# Designing a minibinder for a Jiangella DUF3168 protein

Our target is the DUF3168 domain-containing protein from Jiangella.

Here is its sequence: MTSVQAAFADVIDAALDDSYVVQPYPWAPDGPETGKTYVSIYRTVVTPAPNRQGARLHDLSIAVLSSISDPARADEALSDALDDVLDVLDNDPQLRGLVWSEARRTVVANYPAYEITTQVATTNNPEGS

And here is the starting binder: SSVEEREAFLAKLPPMAQEMAMFLVEKYGEEGLKALVEYIKENGEEEDDPKKMNSIVAKGLNKFRREYRKAARQ

Backbone model:
């Protein structure tokens, strides 16, 4: 049904206002809309969870990028956007299992960005409830 | 409305939304509670779908935190 990153993207999107575009794959707009912030969440690494058969650890990258091309203005907008996204990760109970470890300034598809490193564990069915 | 009325309002929310609201109140006190209740009344009038209500509450929380950060810079 829904991938791990797609399920989390839905929750993140639901918590952010209309100025955010959230996608569950690596992506950057070809012609970004003024006033929009772009958020991609995608899986980067999968490893077996130690001591738990059928459990996997998923490393997910969350890229937050600005539509603003001016570096100074983009930096201010990115700082605000990063804080918005980190607040969602820190406070939404639906994201409780998704743990972030760092946010690193970078460039994604030639746009100024932050990449947030996260990890989540999944199992076959133990929490099916 | 009073603190009691606002708390009664929050008690009617879906469980996930209640948890988010309690977290907001713990961090931001009555100012956060008042702001969130007002946001929900303006944007969530009689919303029956728990998933949509969770989104409204999450957006209200995000908006309040953003405004709080902006005010703290002054």

Nothing here comes from experiment: the structures and the effects on binding are all computed predictions.

## Helix 4 and the target's alanines and aspartates

Let's begin on the binder's helix 4, with K59T and R66M. K59 lies against target A14, A15 and L16, while R66 forms salt bridges with target D17 and D84. Predicted affinity falls far below that of the starting design, and the mutant cannot be placed on the target with confidence. Threonine lacks lysine's reach and methionine lacks arginine's charge, so either could be responsible.

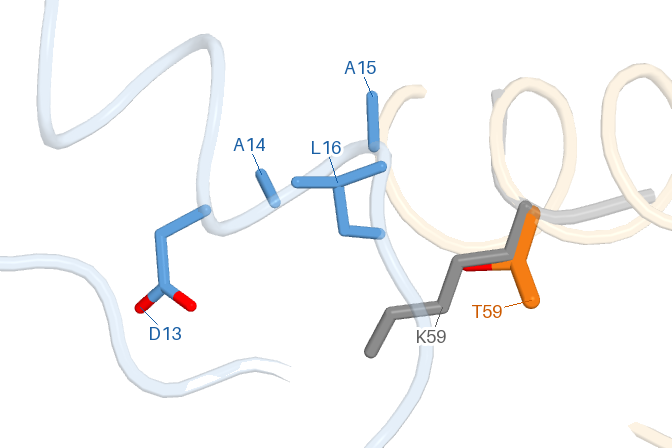
K59T near target D13, A14, A15 and L16, overlaid on the earlier pose, with the old side chain gray, the new one orange and target residues blue. In every panel, a dashed line is a polar contact in that particular model; the description keeps to bonds found in a majority of the models.

Back on the starting design, we take A58T with N62L. Binder A58 touches target A15, and N62 hydrogen-bonds to the backbone of target D84. This pair is expected to hurt, and it leaves the binding geometry uncertain. Leucine's side chain cannot make that hydrogen bond, and the branched threonine may crowd a spot that alanine fits.

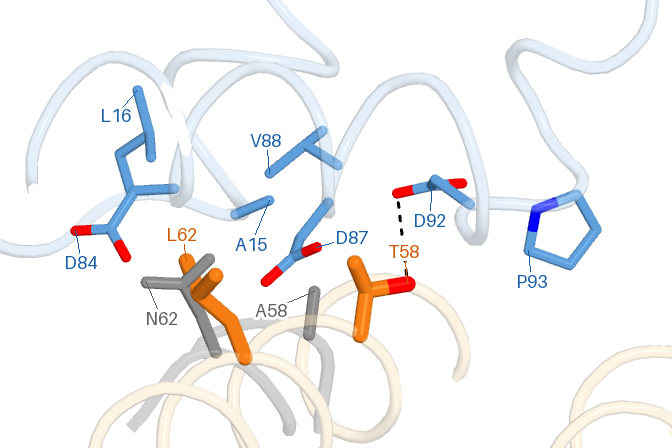
N62L and A58T among target residues including A15, D84, D87 and V88.

What about A58M alone, replacing that same alanine against target A15? By the model, this mutant is far less likely to bind, and no reliable complex emerges. With a single mutation, we know which position is responsible. The likely explanation is that helix 4 approaches the target too closely here to accommodate a long side chain.

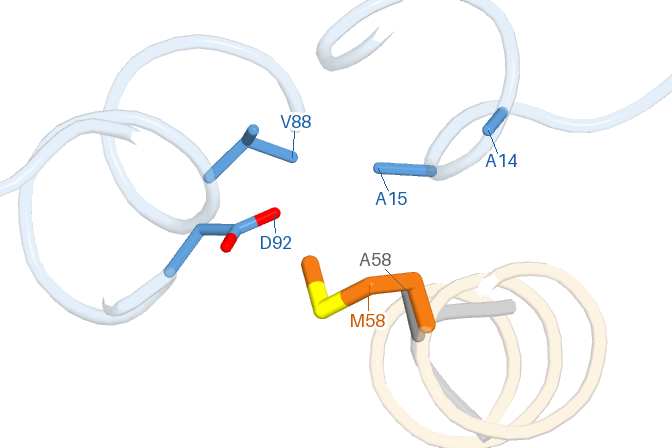
A58M with target A14, A15, V88 and D92.

Now consider R66A and R69H. Binder R66 pairs with target D17 and D84, while R69 rests on target D83 and forms salt bridges with D84 and D87. The mutant scores far below the start, with no dependable placement. Alanine is uncharged and histidine is mostly neutral at physiological pH, so this cluster of aspartates probably loses the positive charge that complements it.

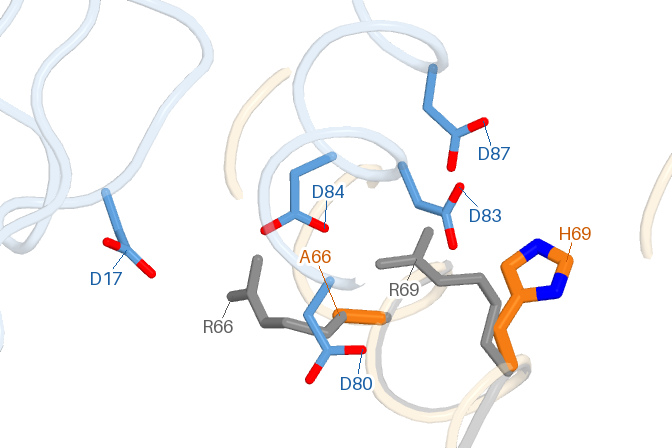
R69H and R66A, overlaid on the earlier pose, with target D17, D83, D84 and D87.

S55V with R66N changes the same arginine, along with a serine that touches target A14 and hydrogen-bonds to its backbone. The combination is predicted to be strongly deleterious. We have no trustworthy contacts to inspect, but chemistry suggests a cost at both sites: valine has no hydroxyl, and asparagine cannot form a salt bridge.

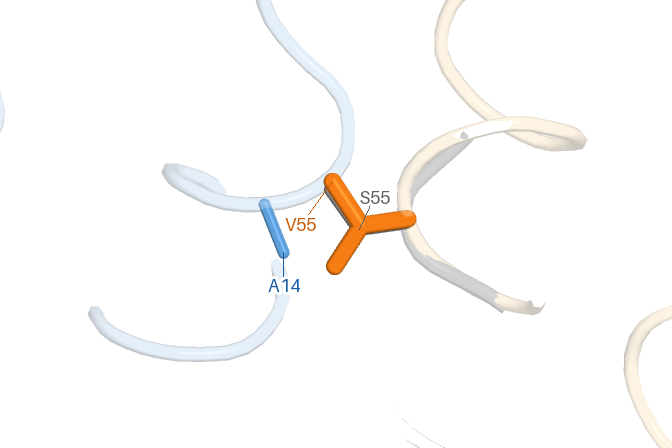
S55V beside target A14, overlaid on the earlier pose.

Near the binder's C terminus, R73Y replaces an arginine that pairs with target D80. Predicted affinity falls steeply, and the binder's position becomes uncertain. Charge seems to matter even this far along the helix, although the bulky ring may add a problem of its own.

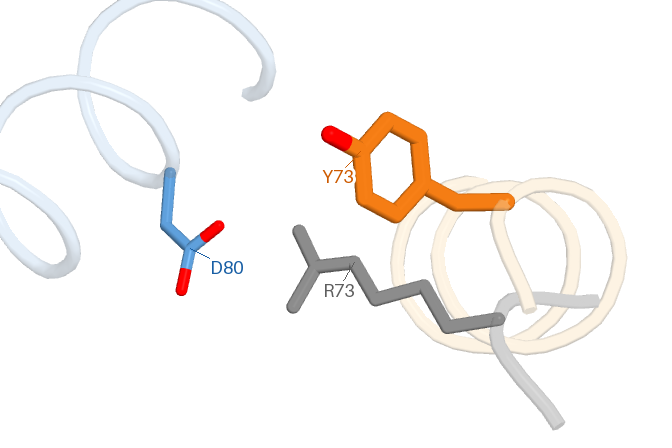
R73Y beside target D80.

## Helix 2 and its neighbor, helix 4

Our next mutant combines F23Y on helix 2 with L61F on helix 4. F23 leans on target N91, whereas L61 has no consistent contact with the target. It scores below the starting design and finds no convincing binding mode. Both mutations add bulk, which might crowd the interface or disturb the binder's own packing.

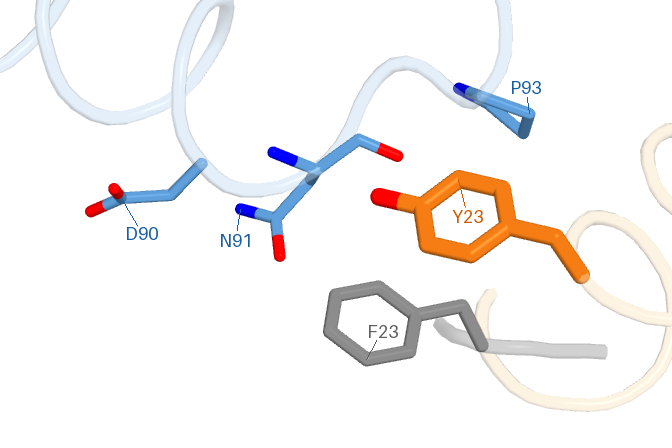
F23Y with target D90, N91 and P93.

Here is K52R together with A58M. Binder K52 has no regular partner on the target, and A58, you'll recall, meets target A15. The pair is expected to hurt badly, and the complex is poorly defined. A58M behaves this way alone, so the methionine is enough to explain it, and we learn little about K52R.

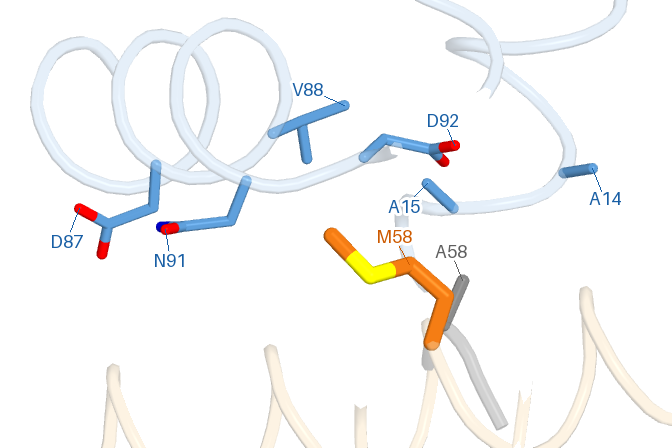
A58M among target residues including A14, A15, V88 and N91.

Now we pair F23Y with R66K, changing the ring against target N91 and the arginine that bridges target D17 and D84. The model makes this mutant much less likely to bind and cannot settle on an orientation. Lysine keeps the charge, so perhaps arginine's reach and broad hydrogen-bonding group matter too. With the tyrosine also present, that remains an inference.

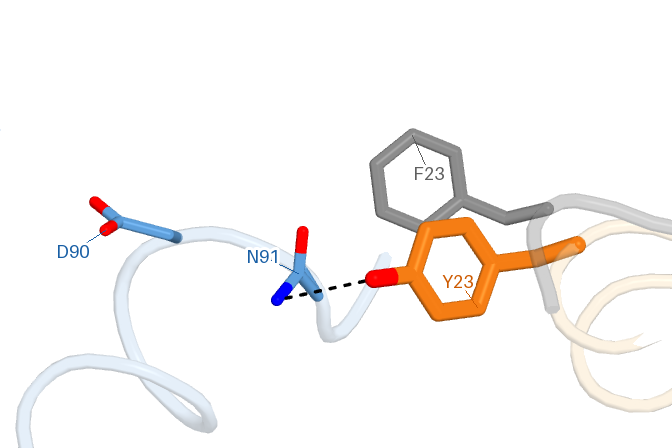
F23Y beside target D90 and N91.

K27N and K59F replace two binder lysines. K27 makes no lasting target contact, while K59 runs along target A14, A15 and L16. Predicted affinity drops sharply, again without a reliable placement. A rigid ring may fit this surface less well than a flexible chain, and both mutations remove positive charge from a binder facing an acidic target.

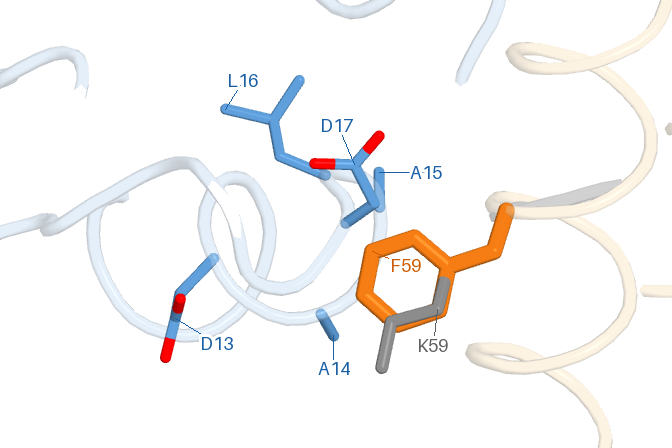
K59F, overlaid on the earlier pose, beside target D13 through D17.

Next comes F23N alone, swapping the ring that touches target N91 for a small amide. Predicted affinity rises substantially, and this becomes the best design so far. Yet N23 makes no persistent target contact, and binder R65 loses its salt bridge to target D87, so the contacts don't explain the gain. Possibly a large aromatic group is a poor match for this polar edge, which would also fit both mutants carrying tyrosine here.

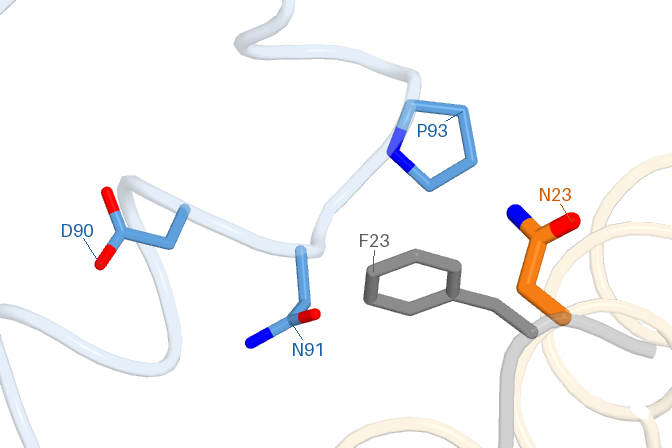
F23N with target D90, N91 and P93.

## The acidic patch and the binder's outskirts

Carrying N23 forward, we add L61A and K70R. L61 has no steady partner on the target, and K70 only grazes target D80. The pair is predicted to be beneficial, and both mutations stay in the best design so far. R70 now forms a salt bridge with D80, while A61 remains out of regular contact. Arginine's longer reach is a plausible reason, though we cannot exclude an effect of the alanine on the binder's packing.

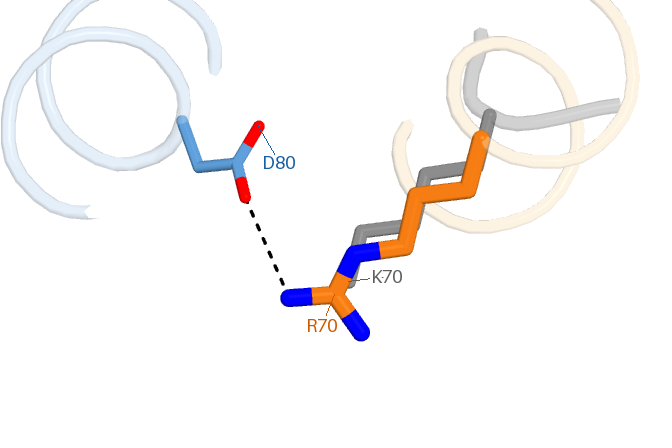
K70R beside target D80.

On the binder's helix 1, we try R6K and E7Y, where neither original residue consistently touches the target. The change is predicted to be about neutral, so we keep the design we have. The new side chains don't engage the target either, which probably explains why so little happens.

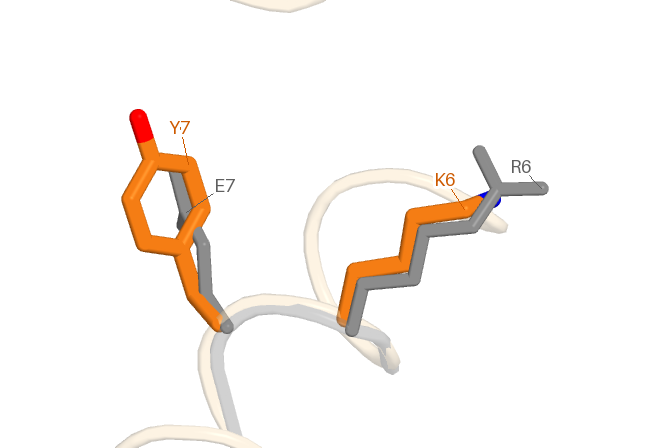
R6K and E7Y, with no target residue near enough to draw.

Returning to helix 4, we have R65Y and R66N. R65 lies against target D87 and N91, while R66 rests on target D84 and pairs with both it and D17. This mutant scores far below the best design so far, and its docking is unreliable. The likely cost is the loss of positive charge opposite the aspartates. Every replacement of R66 we have seen fares badly, although always in company with another mutation.

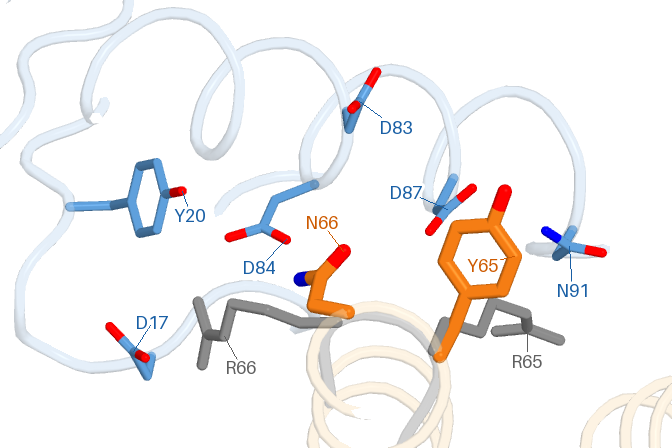
R66N and R65Y, overlaid on the earlier pose, with target D17, D84, D87 and N91.

## The target's P93 loop and the helix 4 face

Now take M16E with A72R. Binder M16 sits against target P93 and Q94, and A72 has no sustained target contact. The pair is expected to help, and both join the best design so far. E16 touches the same residues as the methionine, and R72 finds no steady partner.

Elsewhere, binder M20 gains contact with target D92, and binder N23 and N62 gain hydrogen bonds to the backbones of target N91 and D84, respectively. R66 stops resting on D84 but keeps its salt bridges. A small shift in how the binder sits may underlie the gain, but we can't assign it to either mutation.

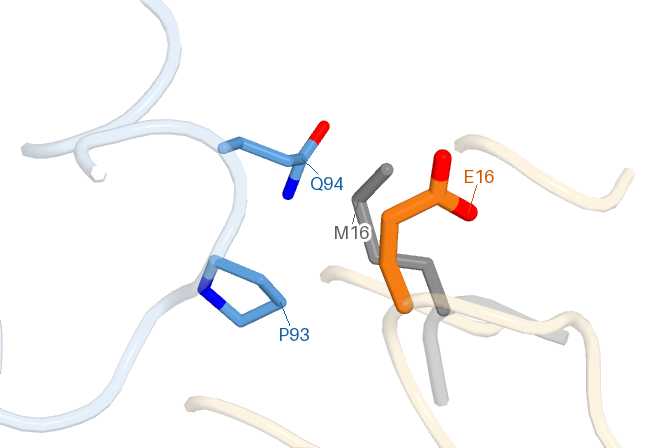
M16E beside target P93 and Q94.

From there, E16D and K59T shorten the glutamate against target P93 and Q94 and the lysine along target A14, A15 and L16. Predicted affinity falls a long way. Binder D16 keeps P93 but loses Q94, and T59 trades the lysine's packing for a hydrogen bond to the A14 backbone. Binder S55 loses its hold on A14, and N23 its bond to target N91. The shorter side chains apparently cover too little surface, and the new hydrogen bond does not seem to compensate.

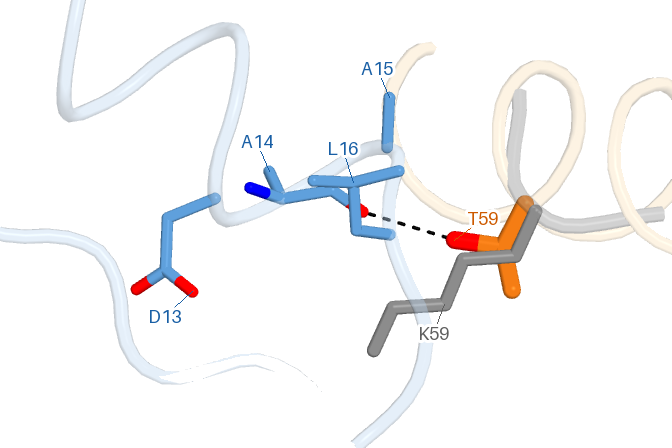
K59T with target D13, A14, A15 and L16.

R73Q replaces the arginine paired with target D80 by a neutral amide. By the model, this mutant is less likely to bind than the best design so far. Q73 makes no stable target contact, so the lost salt bridge is the probable cause, as it may be for R73Y. Having R70 available for the same aspartate does not appear to make R73 dispensable.

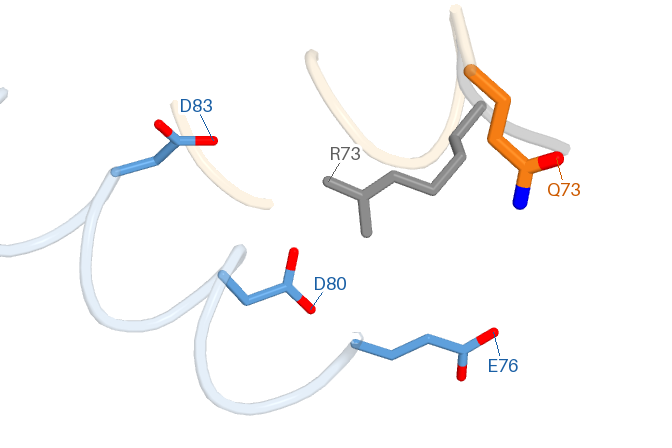
R73Q with target E76, D80 and D83.

Now consider N62M and R65P. Binder N62 touches target D84 and bonds to its backbone, while R65 lies on target D87 and N91 and hydrogen-bonds to the latter. The pair is predicted to be highly deleterious. M62 contacts target D84, D87 and V88 without the hydrogen bond, and P65 scarcely reaches D87.

Farther along, binder K59 gains hydrogen bonds to the backbones of target A14 and L16 but no longer nestles against A14, and S55 loses A14 altogether. Proline may distort helix 4, though the lost polar contacts at both mutated positions could also contribute.

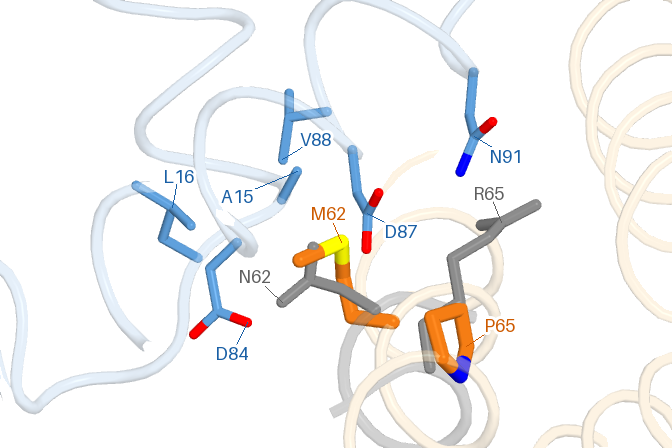
N62M and R65P among target residues including D84, D87, V88 and N91.

## The whole interface

The best design overall carries M16E, F23N, L61A, K70R and A72R. It scores far above the start, and its interface is predicted with confidence.

Here is its sequence: SSVEEREAFLAKLPPEAQEMAMNLVEKYGEEGLKALVEYIKENGEEEDDPKKMNSIVAKGANKFRREYRRARRQ

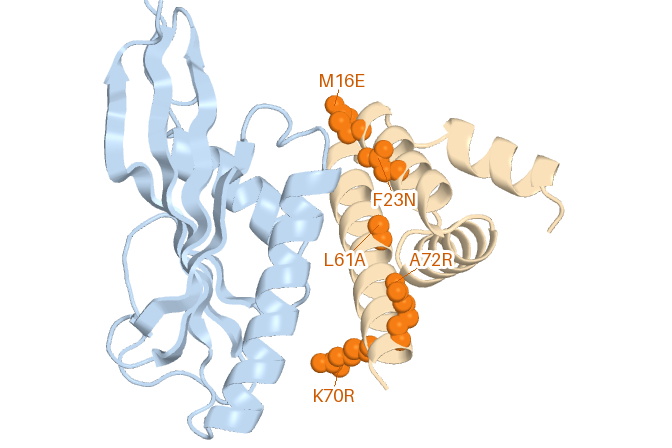
The final complex, with the target pale blue, the binder pale orange and side chains that differ from the start as orange spheres.

So what does this target want? The predictions favor a helix that presents arginines to its aspartates. Binder R66 pairs with target D17 and D84, R69 with D83, D84 and D87, and both R70 and R73 with D80. Beside them, R65 lies against target D87 and N91. The evidence is cleanest for R73, the only one of these arginines mutated alone.

Earlier on that helix, the predictions favor a close fit: a small alanine at 58 against target A15, a long, flexible lysine at 59 along target A14 to L16, and serine at 55 and asparagine at 62 to hydrogen-bond with the target's backbone.

On helix 2, they favor a small polar residue at 23, where asparagine alone gives a large predicted gain and eventually bonds to target N91. Binder E16, E19 and M20 gather around target P93, with E19 also pairing with target R96, although positions 19 and 20 go untested.

The predictions argue against bulk at 58, aromatic rings at 23 and neutral replacements for the arginines facing the acidic patch. With less certainty, because these mutations come in pairs, they also argue against lysine at 66, shorter side chains at 16 and 59, hydrophobic replacements at 55 and 62, and proline within helix 4.